# Side-chain chemistry at a nanobody–toxin interface

A surface that mixes hydrocarbon with charge poses a chemical problem: a binder must cover the oily parts without stranding a charged group away from water or a partner. The target here, a toxin from Pseudomonadota (possibly one domain of it), presents such a surface across its helices and strands. Every structure and binding outcome below is computed, not measured.

Target sequence: MVRYRLTQAADQDFERIFEFGIDQFGLAQALEYQNGMKHRFDQLAQQPNLYQAVDHIRQGYRRSVYRAHSIYYRIDQELVLIVRILGRENPETSLPDQSDT

Starting nanobody: QWQLVESGGGLVQAGGSLRLSCTASGFTYPIYLTGWYRQTAGNEREWVALILNNGKTVYADSVKGRFTISRDNAKNTVYLQMNSLKPEDTAVYYCTADLSLRIEVEQNQYWGQGTPVTVSS

This is the structural model for those sequences.
């Protein structure tokens, strides 16, 4: 069964998105967004190849767009590794080389 | 075996106070006690009060000024002080904990079994 986890950087991205949502839209909307994104993580684990490869940005990465954010992930055997969750950040400067976990 | 154990519920008259506690034990991973939800009969669970990792607290509008959430990390316990209770606060109260999503596990959110609170009019 394919599972997922977040890198430290993605976990920090996820927390910042939640806190920003609380500050801007209130807790109810921030929770809805966070839960929707967790559901997308579950979908990535179940269907890792569903979304397009973005090798032109960084070799070996895929991108799933969830509302205002792009979820950048890799498939490592039976693990979906979520590496970054970016809004407007340049992915080429924010995505690590493949050795980063 | 992990546990989230709520306590402090019961029957109280309107205008009264209760203090709920939730203690986490037996988790083999780091967890974050996140707060309290409640559920009335026939309805979905609704959030009541949350406390973030950085200590920031957020309350549902219906309880602002009456309820106070706090956390004691040394005891792995989160508290909900409920003052000026109203009959509409009658519900089963659940504490929640989240696992870090950096950990490869199949379950990342945990719920207690709930503690009933009844506020008589």
């Amino acid at each position: 069964m394919v599972r997922y986890r977040l890198t430290q950087a993605a976990d920090q991205d996820f927390e910042r998105i939640f806190e920003f949502g609380i500050d801007q839209f209130g807790l109810a909307q921030a929770l809805e967004y966070q839960n929707g994104m967790k559901h997308r993580f579950d979908q990535l684990a179940q269907q890792p190849n569903l979304y397009q490869a973005v090798d032109h940005i960084r070799q070996g990465y895929r991108r799933s767009v969830y509302r205002a954010h792009s979820i950048y992930y890799r498939i490592d055997q039976e693990l979906v590794l979520i590496v970054r969750i970016l809004g407007r950040e340049n992915p080429e400067t924010s995505l690590p080389d493949q050795s980063d976990t | 075996q992990w546990q989230l154990v709520e306590s402090g519920g019961g029957l109280v008259q309107a205008g009264g106070s209760l203090r709920l506690s939730c203690t986490a034990s037996g988790f083999t991973y780091p967890i974050y006690l996140t707060g309290w939800y409640r559920q009335t009969a026939g309805n979905e669970r609704e959030w009541v009060a949350l406390i973030l990792n950085n200590g920031k607290t957020v309350y549902a509008d219906s309880v602002k000024g009456r309820f106070t959430i706090s956390r004691d990390n040394a005891k792995n316990t989160v508290y909900l002080q409920m003052n000026s209770l109203k009959p509409e606060d009658t519900a089963v109260y659940y504490c929640t904990a989240d696992l870090s999503l950096r950990i490869e596990v199949e379950q990342n959110q945990y719920w207690g079994q709930g503690t009933p609170v009844t506020v008589s009019s």

Numbering runs sequentially along each chain rather than following an antibody scheme. At the start, the binder's CDR2 loop lies against target F18, E19, I22, D23 and L27, while its framework residue W47 meets target L31. CDR3 reaches target R3, L6, F14, L79 and their neighbours. Each trial is compared with the current lead, the best design so far, which is initially the starting nanobody.

## CDR3 at the target's strand

The mutation L101->T is predicted to weaken binding to the target. Binder L101 makes a backbone hydrogen bond with target L6 and rests against target L6 and F14. With threonine, the model cannot place the binder reliably. A shorter, partly polar side chain probably covers this oily patch poorly.

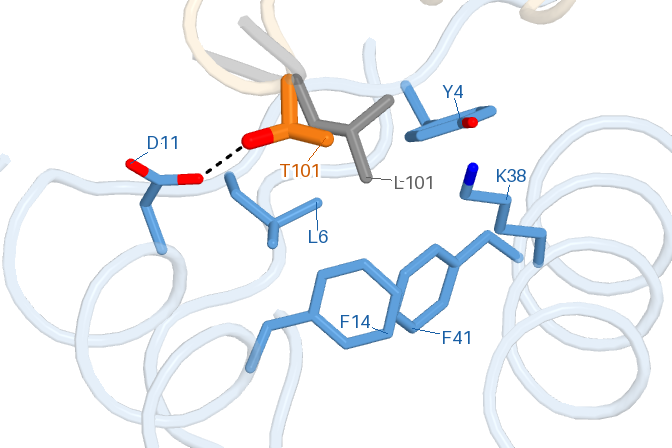
L101->T near target L6, F14 and F41, with the old side chain gray, the new one orange and target residues blue. In every panel, a dashed line is a polar contact in that particular model; the text follows the consensus of the predictions, so the two can differ.

Once L101->I is in the sequence, affinity is expected to be lower. Again the binder's placement is uncertain, so no new contacts can be compared with leucine's. Isoleucine has the same size and oiliness but branches next to the backbone, as threonine does, which suggests that shape matters here. Leucine stays.

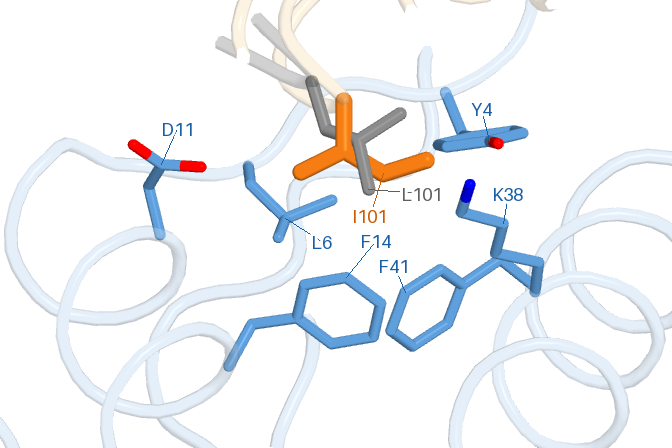
L101->I near target L6, F14 and F41.

## CDR2 and the far end of CDR3

With L50->Q, predicted binding stays about where it was. Binder L50 only grazes target L27, whereas glutamine settles against it. The closer contact may be offset by the cost of putting a polar amide beside hydrocarbon, and the mutation is not kept.

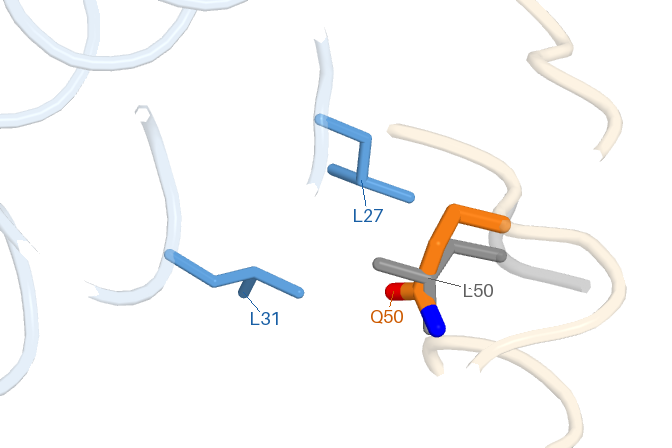
L50->Q beside target L27 and L31.

N54->H, compared with the current lead, produces roughly equivalent modelled binding. Binder N54 hydrogen-bonds to target E19, and histidine bonds to target E15 instead. Exchanging one acidic partner for another appears to be an even trade, so asparagine remains.

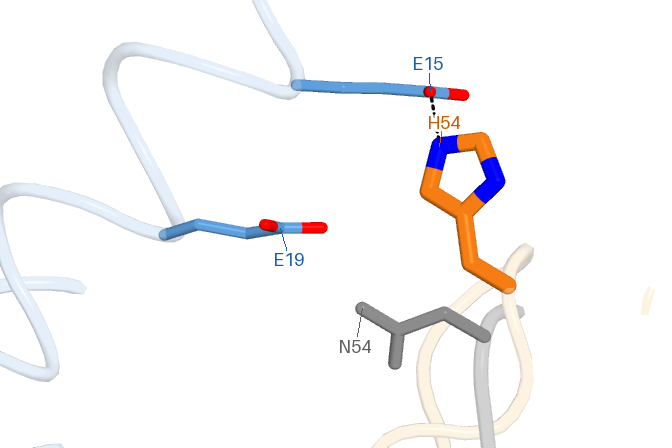
N54->H with target E15 and E19.

Versus the current lead, the variant with E106->D and N108->G is predicted to be about as good a binder. The old CDR3 residues brush the target, E106 at M1 and R3, N108 at Y4 and K38, and their smaller replacements hold no lasting contact. Elsewhere, binder D98 gains a salt bridge to target K38 and binder L101 reaches target Y4, while binder L52 leaves target E19. The pair is not carried forward.

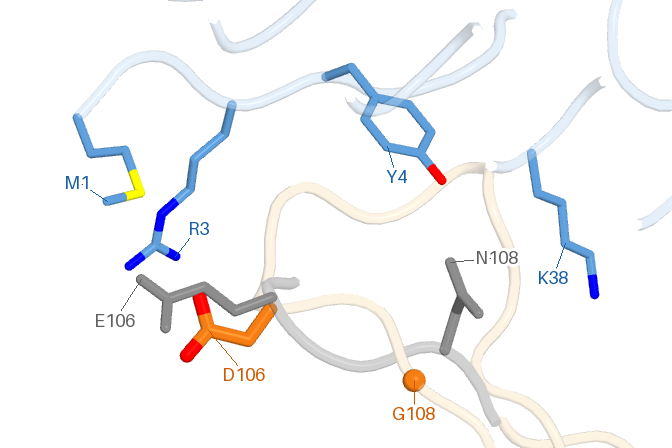
E106->D and N108->G with target M1, R3, Y4 and K38.

N53->D leaves computed binding essentially unchanged. Binder N53 skims target E15, and aspartate puts a negative charge close to that acid. Water may screen the repulsion at so marginal a contact. The current lead stands.

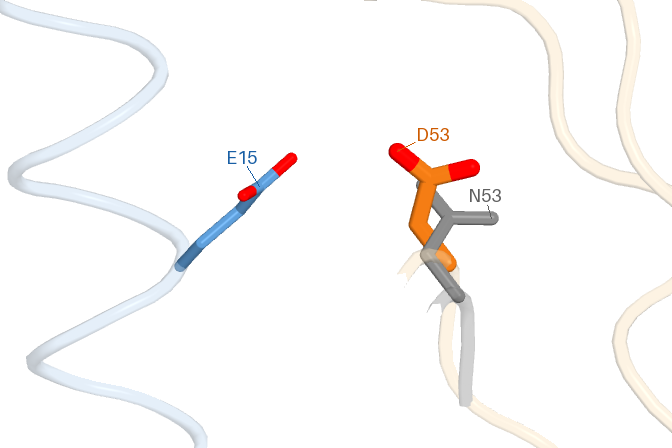
N53->D beside target E15.

## Nonpolar contacts of CDR3 and CDR2

With L101->M in the sequence, predicted affinity is about the same. Methionine preserves the backbone bond to target L6 and the contacts with target L6 and F14, and adds target Y4 and F41. Like leucine, it is nonpolar and unbranched next to the backbone, which may explain why it fits. The wider reach brings no clear gain, so leucine is retained.

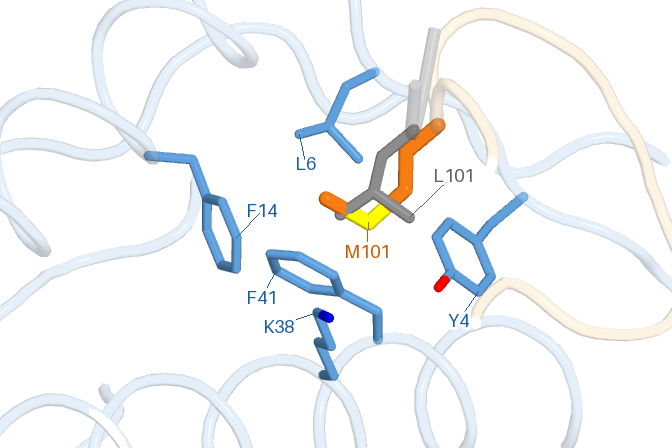
L101->M among target Y4, L6, F14 and F41.

With E104->F, modelled binding holds roughly steady. Binder E104 lies against target R3 and L79, whereas phenylalanine keeps only R3. The negative charge therefore seems dispensable, but an aromatic ring offers no evident advantage and is not adopted.

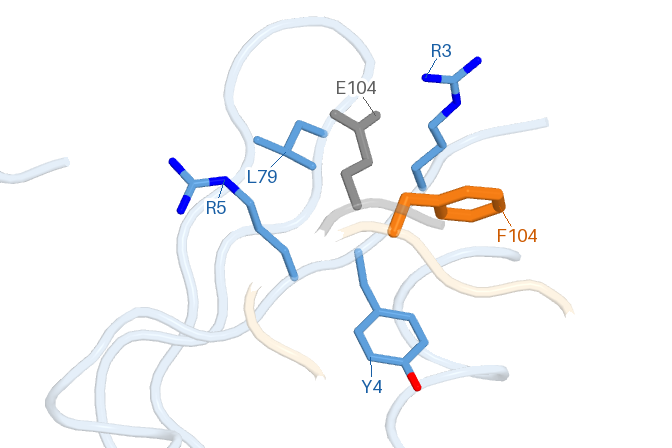
E104->F near target R3, R5 and L79.

L52->D and N54->Q together produce far looser predicted binding than the current lead. Binder L52 had covered target F18, E19 and I22, with binder N54 bonded to E19; now the complex has no dependable arrangement. A carboxylate facing oily residues and another acid is a plausible cause, although this trial cannot separate the mutations. Both are dropped.

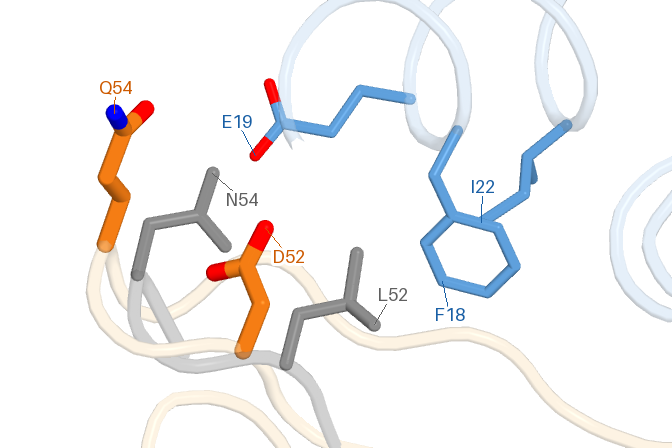
L52->D and N54->Q with target F18, E19 and I22.

## CDR1 and CDR3 across helices and strands

Versus the current lead, the L33->M variant is predicted to be the stronger binder. Binder L33 has no persistent target contact, but methionine reaches target F18, probably because its longer, flexible chain can lie against the ring. Binder Y32 also gains contact with target E15, and binder D98 forms a salt bridge with target K38. This variant becomes the current lead.

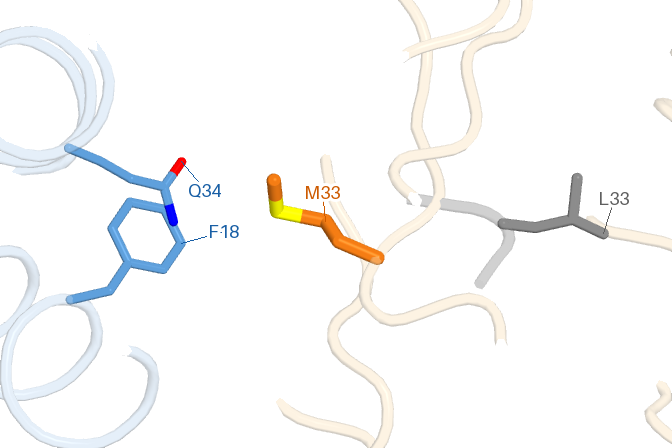
L33->M near target F18 and Q34, with the old binder laid onto the new pose.

E104->P strengthens predicted binding to the target. Proline keeps glutamate's contacts with target R3 and L79 and adds target R5, although binder W47 loses target L31. Since phenylalanine also removes the charge without benefit, proline's compact ring or its stiffening of the loop is the likelier explanation. P104 joins M33 in the current lead.

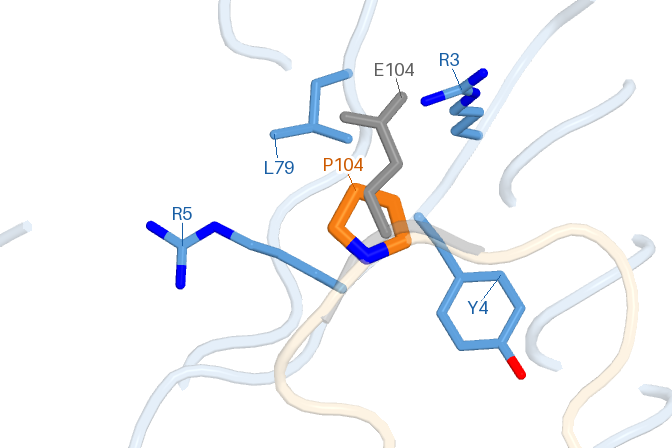
E104->P with target R3, R5 and L79.

Once L101->K is introduced, affinity is expected to be much lower. In the current lead, binder L101 touches target L6, F14, K38 and F41. Lysine loses F41 and the backbone bond to L6, and brings its positive charge close to K38; binder P104 also leaves target L79. Repulsion and the cost of burying a charge probably both contribute, and the mutation is rejected.

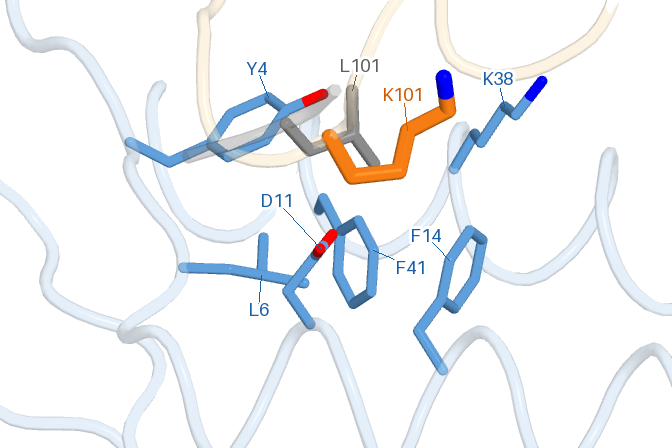
L101->K among target L6, F14, K38 and F41.

With L50->Y and L101->H, computed binding falls sharply. Tyrosine meets target L27 as leucine did. Histidine keeps target F14 and K38 and hydrogen-bonds to target Q34, but gives up target L6 and F41, and the backbone bond to L6 passes to binder R102. Binder P104 trades target L79 for Y4, and binder D98 loses its salt bridge. This suggests that a polar ring displaces CDR3, though tyrosine's share is unknown. Neither mutation is kept.

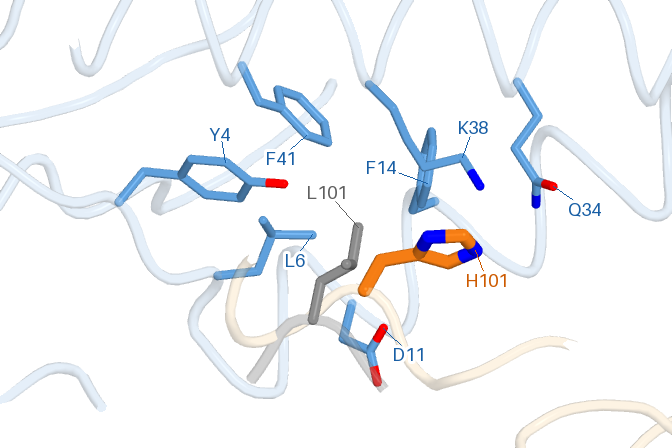
L101->H near target L6, F14, Q34 and K38.

## CDR1 and CDR2 along the acidic helix

Y32->N, set against the current lead, gives about equivalent predicted binding. Binder Y32 leans on target E15 and F18, whereas asparagine only brushes target D11, and binder W47 regains target L31. The ring's contacts appear to be dispensable, but without a gain tyrosine stays.

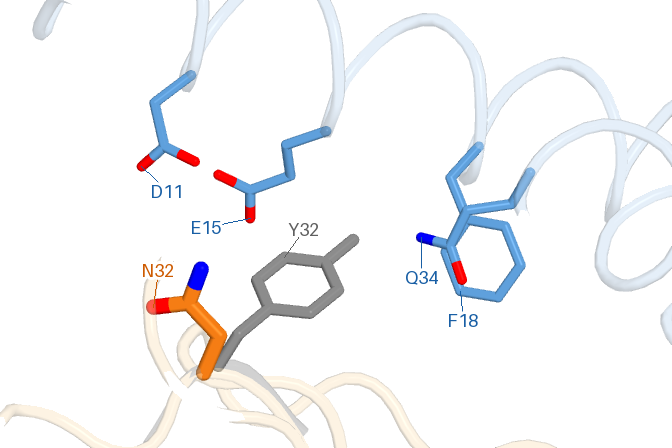
Y32->N with target D11, E15 and F18.

Versus the current lead, the variant with K56->R and N108->T is modelled as the stronger binder. Binder K56 touches target E19 and forms a salt bridge with target D23; arginine, with its broad guanidinium group, bridges to both acids. Binder T108, like the asparagine before it, only grazes target Y4 and K38, and binder W47 recovers target L31. The contacts point to arginine, but neither mutation is tested alone. Both are carried forward.

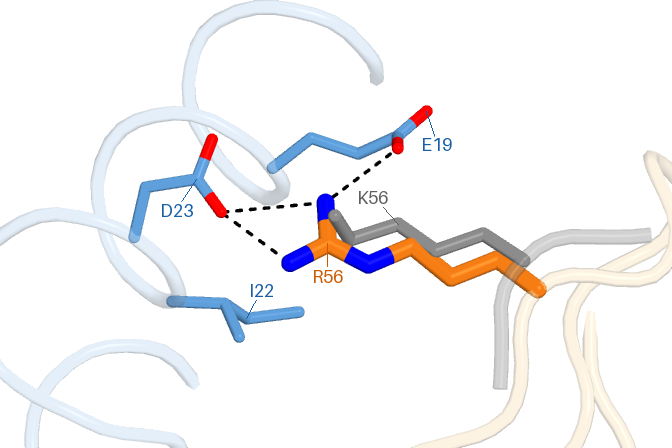
K56->R beside target E19, I22 and D23.

## The margins of CDR3 and CDR1

I103->V leaves predicted binding much as it was. Both side chains make only glancing contact with target R5, so the lost carbon probably contributes little to the interface. The current lead keeps isoleucine.

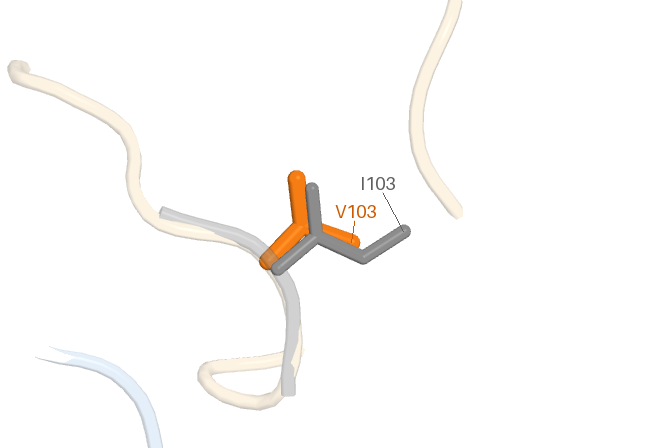
I103->V, with no target residue close enough to be drawn.

With Y32->K in place, expected affinity is about unchanged. Binder Y32 now only skims target E15 and Q34, while lysine lies along target E15 and forms salt bridges with it and target D11. Such pairs may merely repay the cost of shedding water and immobilizing a flexible chain. The mutation is not retained.

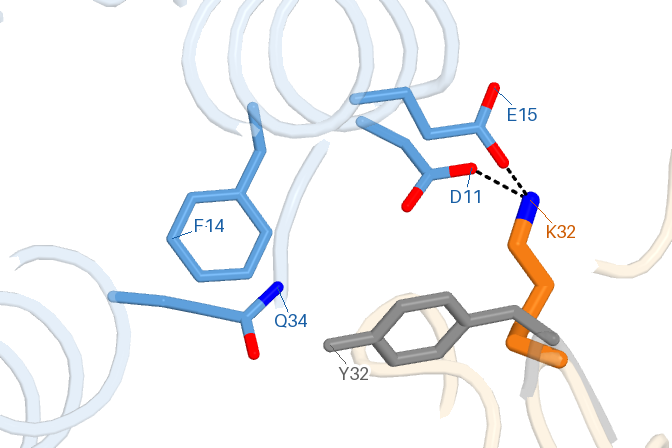
Y32->K with target D11, E15 and Q34.

With Y29->V, predicted binding goes up. Neither residue at this CDR1 position holds a lasting contact with the target, yet binder E106, in CDR3, now rests against target R3 and forms a salt bridge with it. An indirect effect on loop shape is possible, but the local contacts do not explain the gain. V29 enters the current lead.

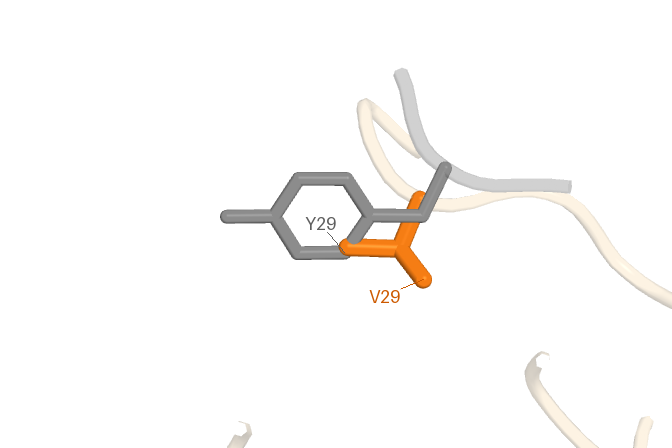
Y29->V, with no target residue near enough to appear.

R102->Y and V105->L together produce looser modelled binding than the current lead. Binder R102 lies against target Q8 and D11, whereas tyrosine meets target T7 and Q8. Binder L105 loses valine's faint contact with target R3, and binder Y32 gains target E15. Removing a positive charge near target D11 may be the cost, though the mutations are not separated. Both are discarded.

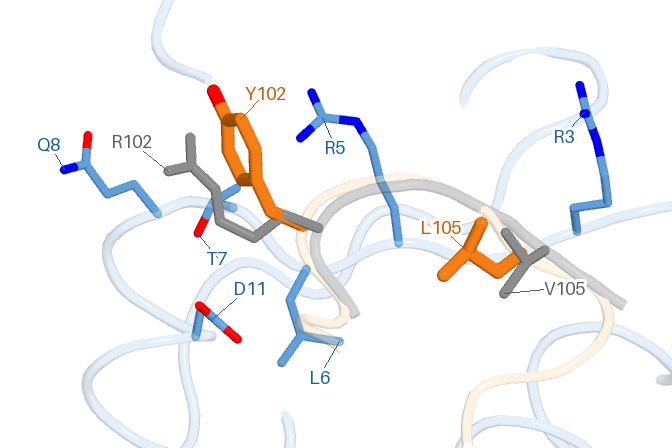
R102->Y and V105->L with target R3, T7, Q8 and D11.

## The whole interface

The best design overall carries Y29->V, L33->M, K56->R, E104->P and N108->T. It is predicted to bind far better than the starting nanobody, and its interface is modelled with confidence.

Final sequence: QWQLVESGGGLVQAGGSLRLSCTASGFTVPIYMTGWYRQTAGNEREWVALILNNGRTVYADSVKGRFTISRDNAKNTVYLQMNSLKPEDTAVYYCTADLSLRIPVEQTQYWGQGTPVTVSS

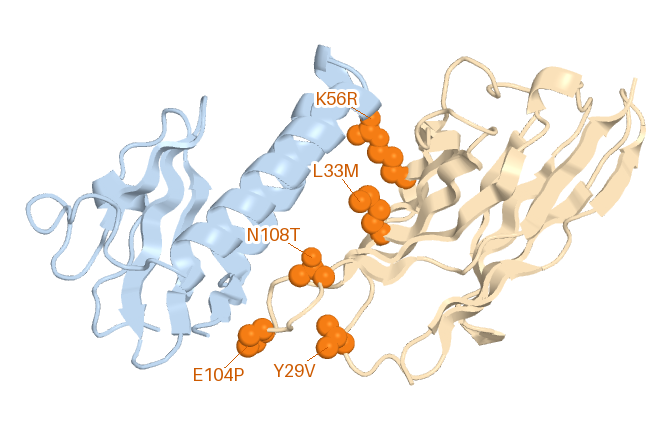
The final complex, with the target pale blue, the binder pale orange and side chains that differ from the start as orange spheres.

In CDR3, the predictions favor a nonpolar side chain without branching next to the backbone at binder position 101. Leucine or methionine sits among target L6, F14 and F41 while the backbone bonds to L6. They also favor proline at binder position 104, against target R3, R5 and L79. Around these contacts, binder D98 and E106 pair with target K38 and R3, and binder R102 lies near target D11.

Along the helices, they favor methionine at binder position 33 against target F18, alongside the hydrophobic cover of binder W47, L50, L52 and V58. Binder N54 and R56 answer the target's acids, though arginine's support comes only in combination with T108. Away from the contacts, valine is preferred to tyrosine at binder position 29.

The clearest things to avoid are threonine, isoleucine and lysine at binder position 101. Paired mutations also cast suspicion on histidine there, on an acid at binder position 52 and on replacing binder R102. Extra contacts at the margins, even salt bridges, do not by themselves ensure better predicted binding.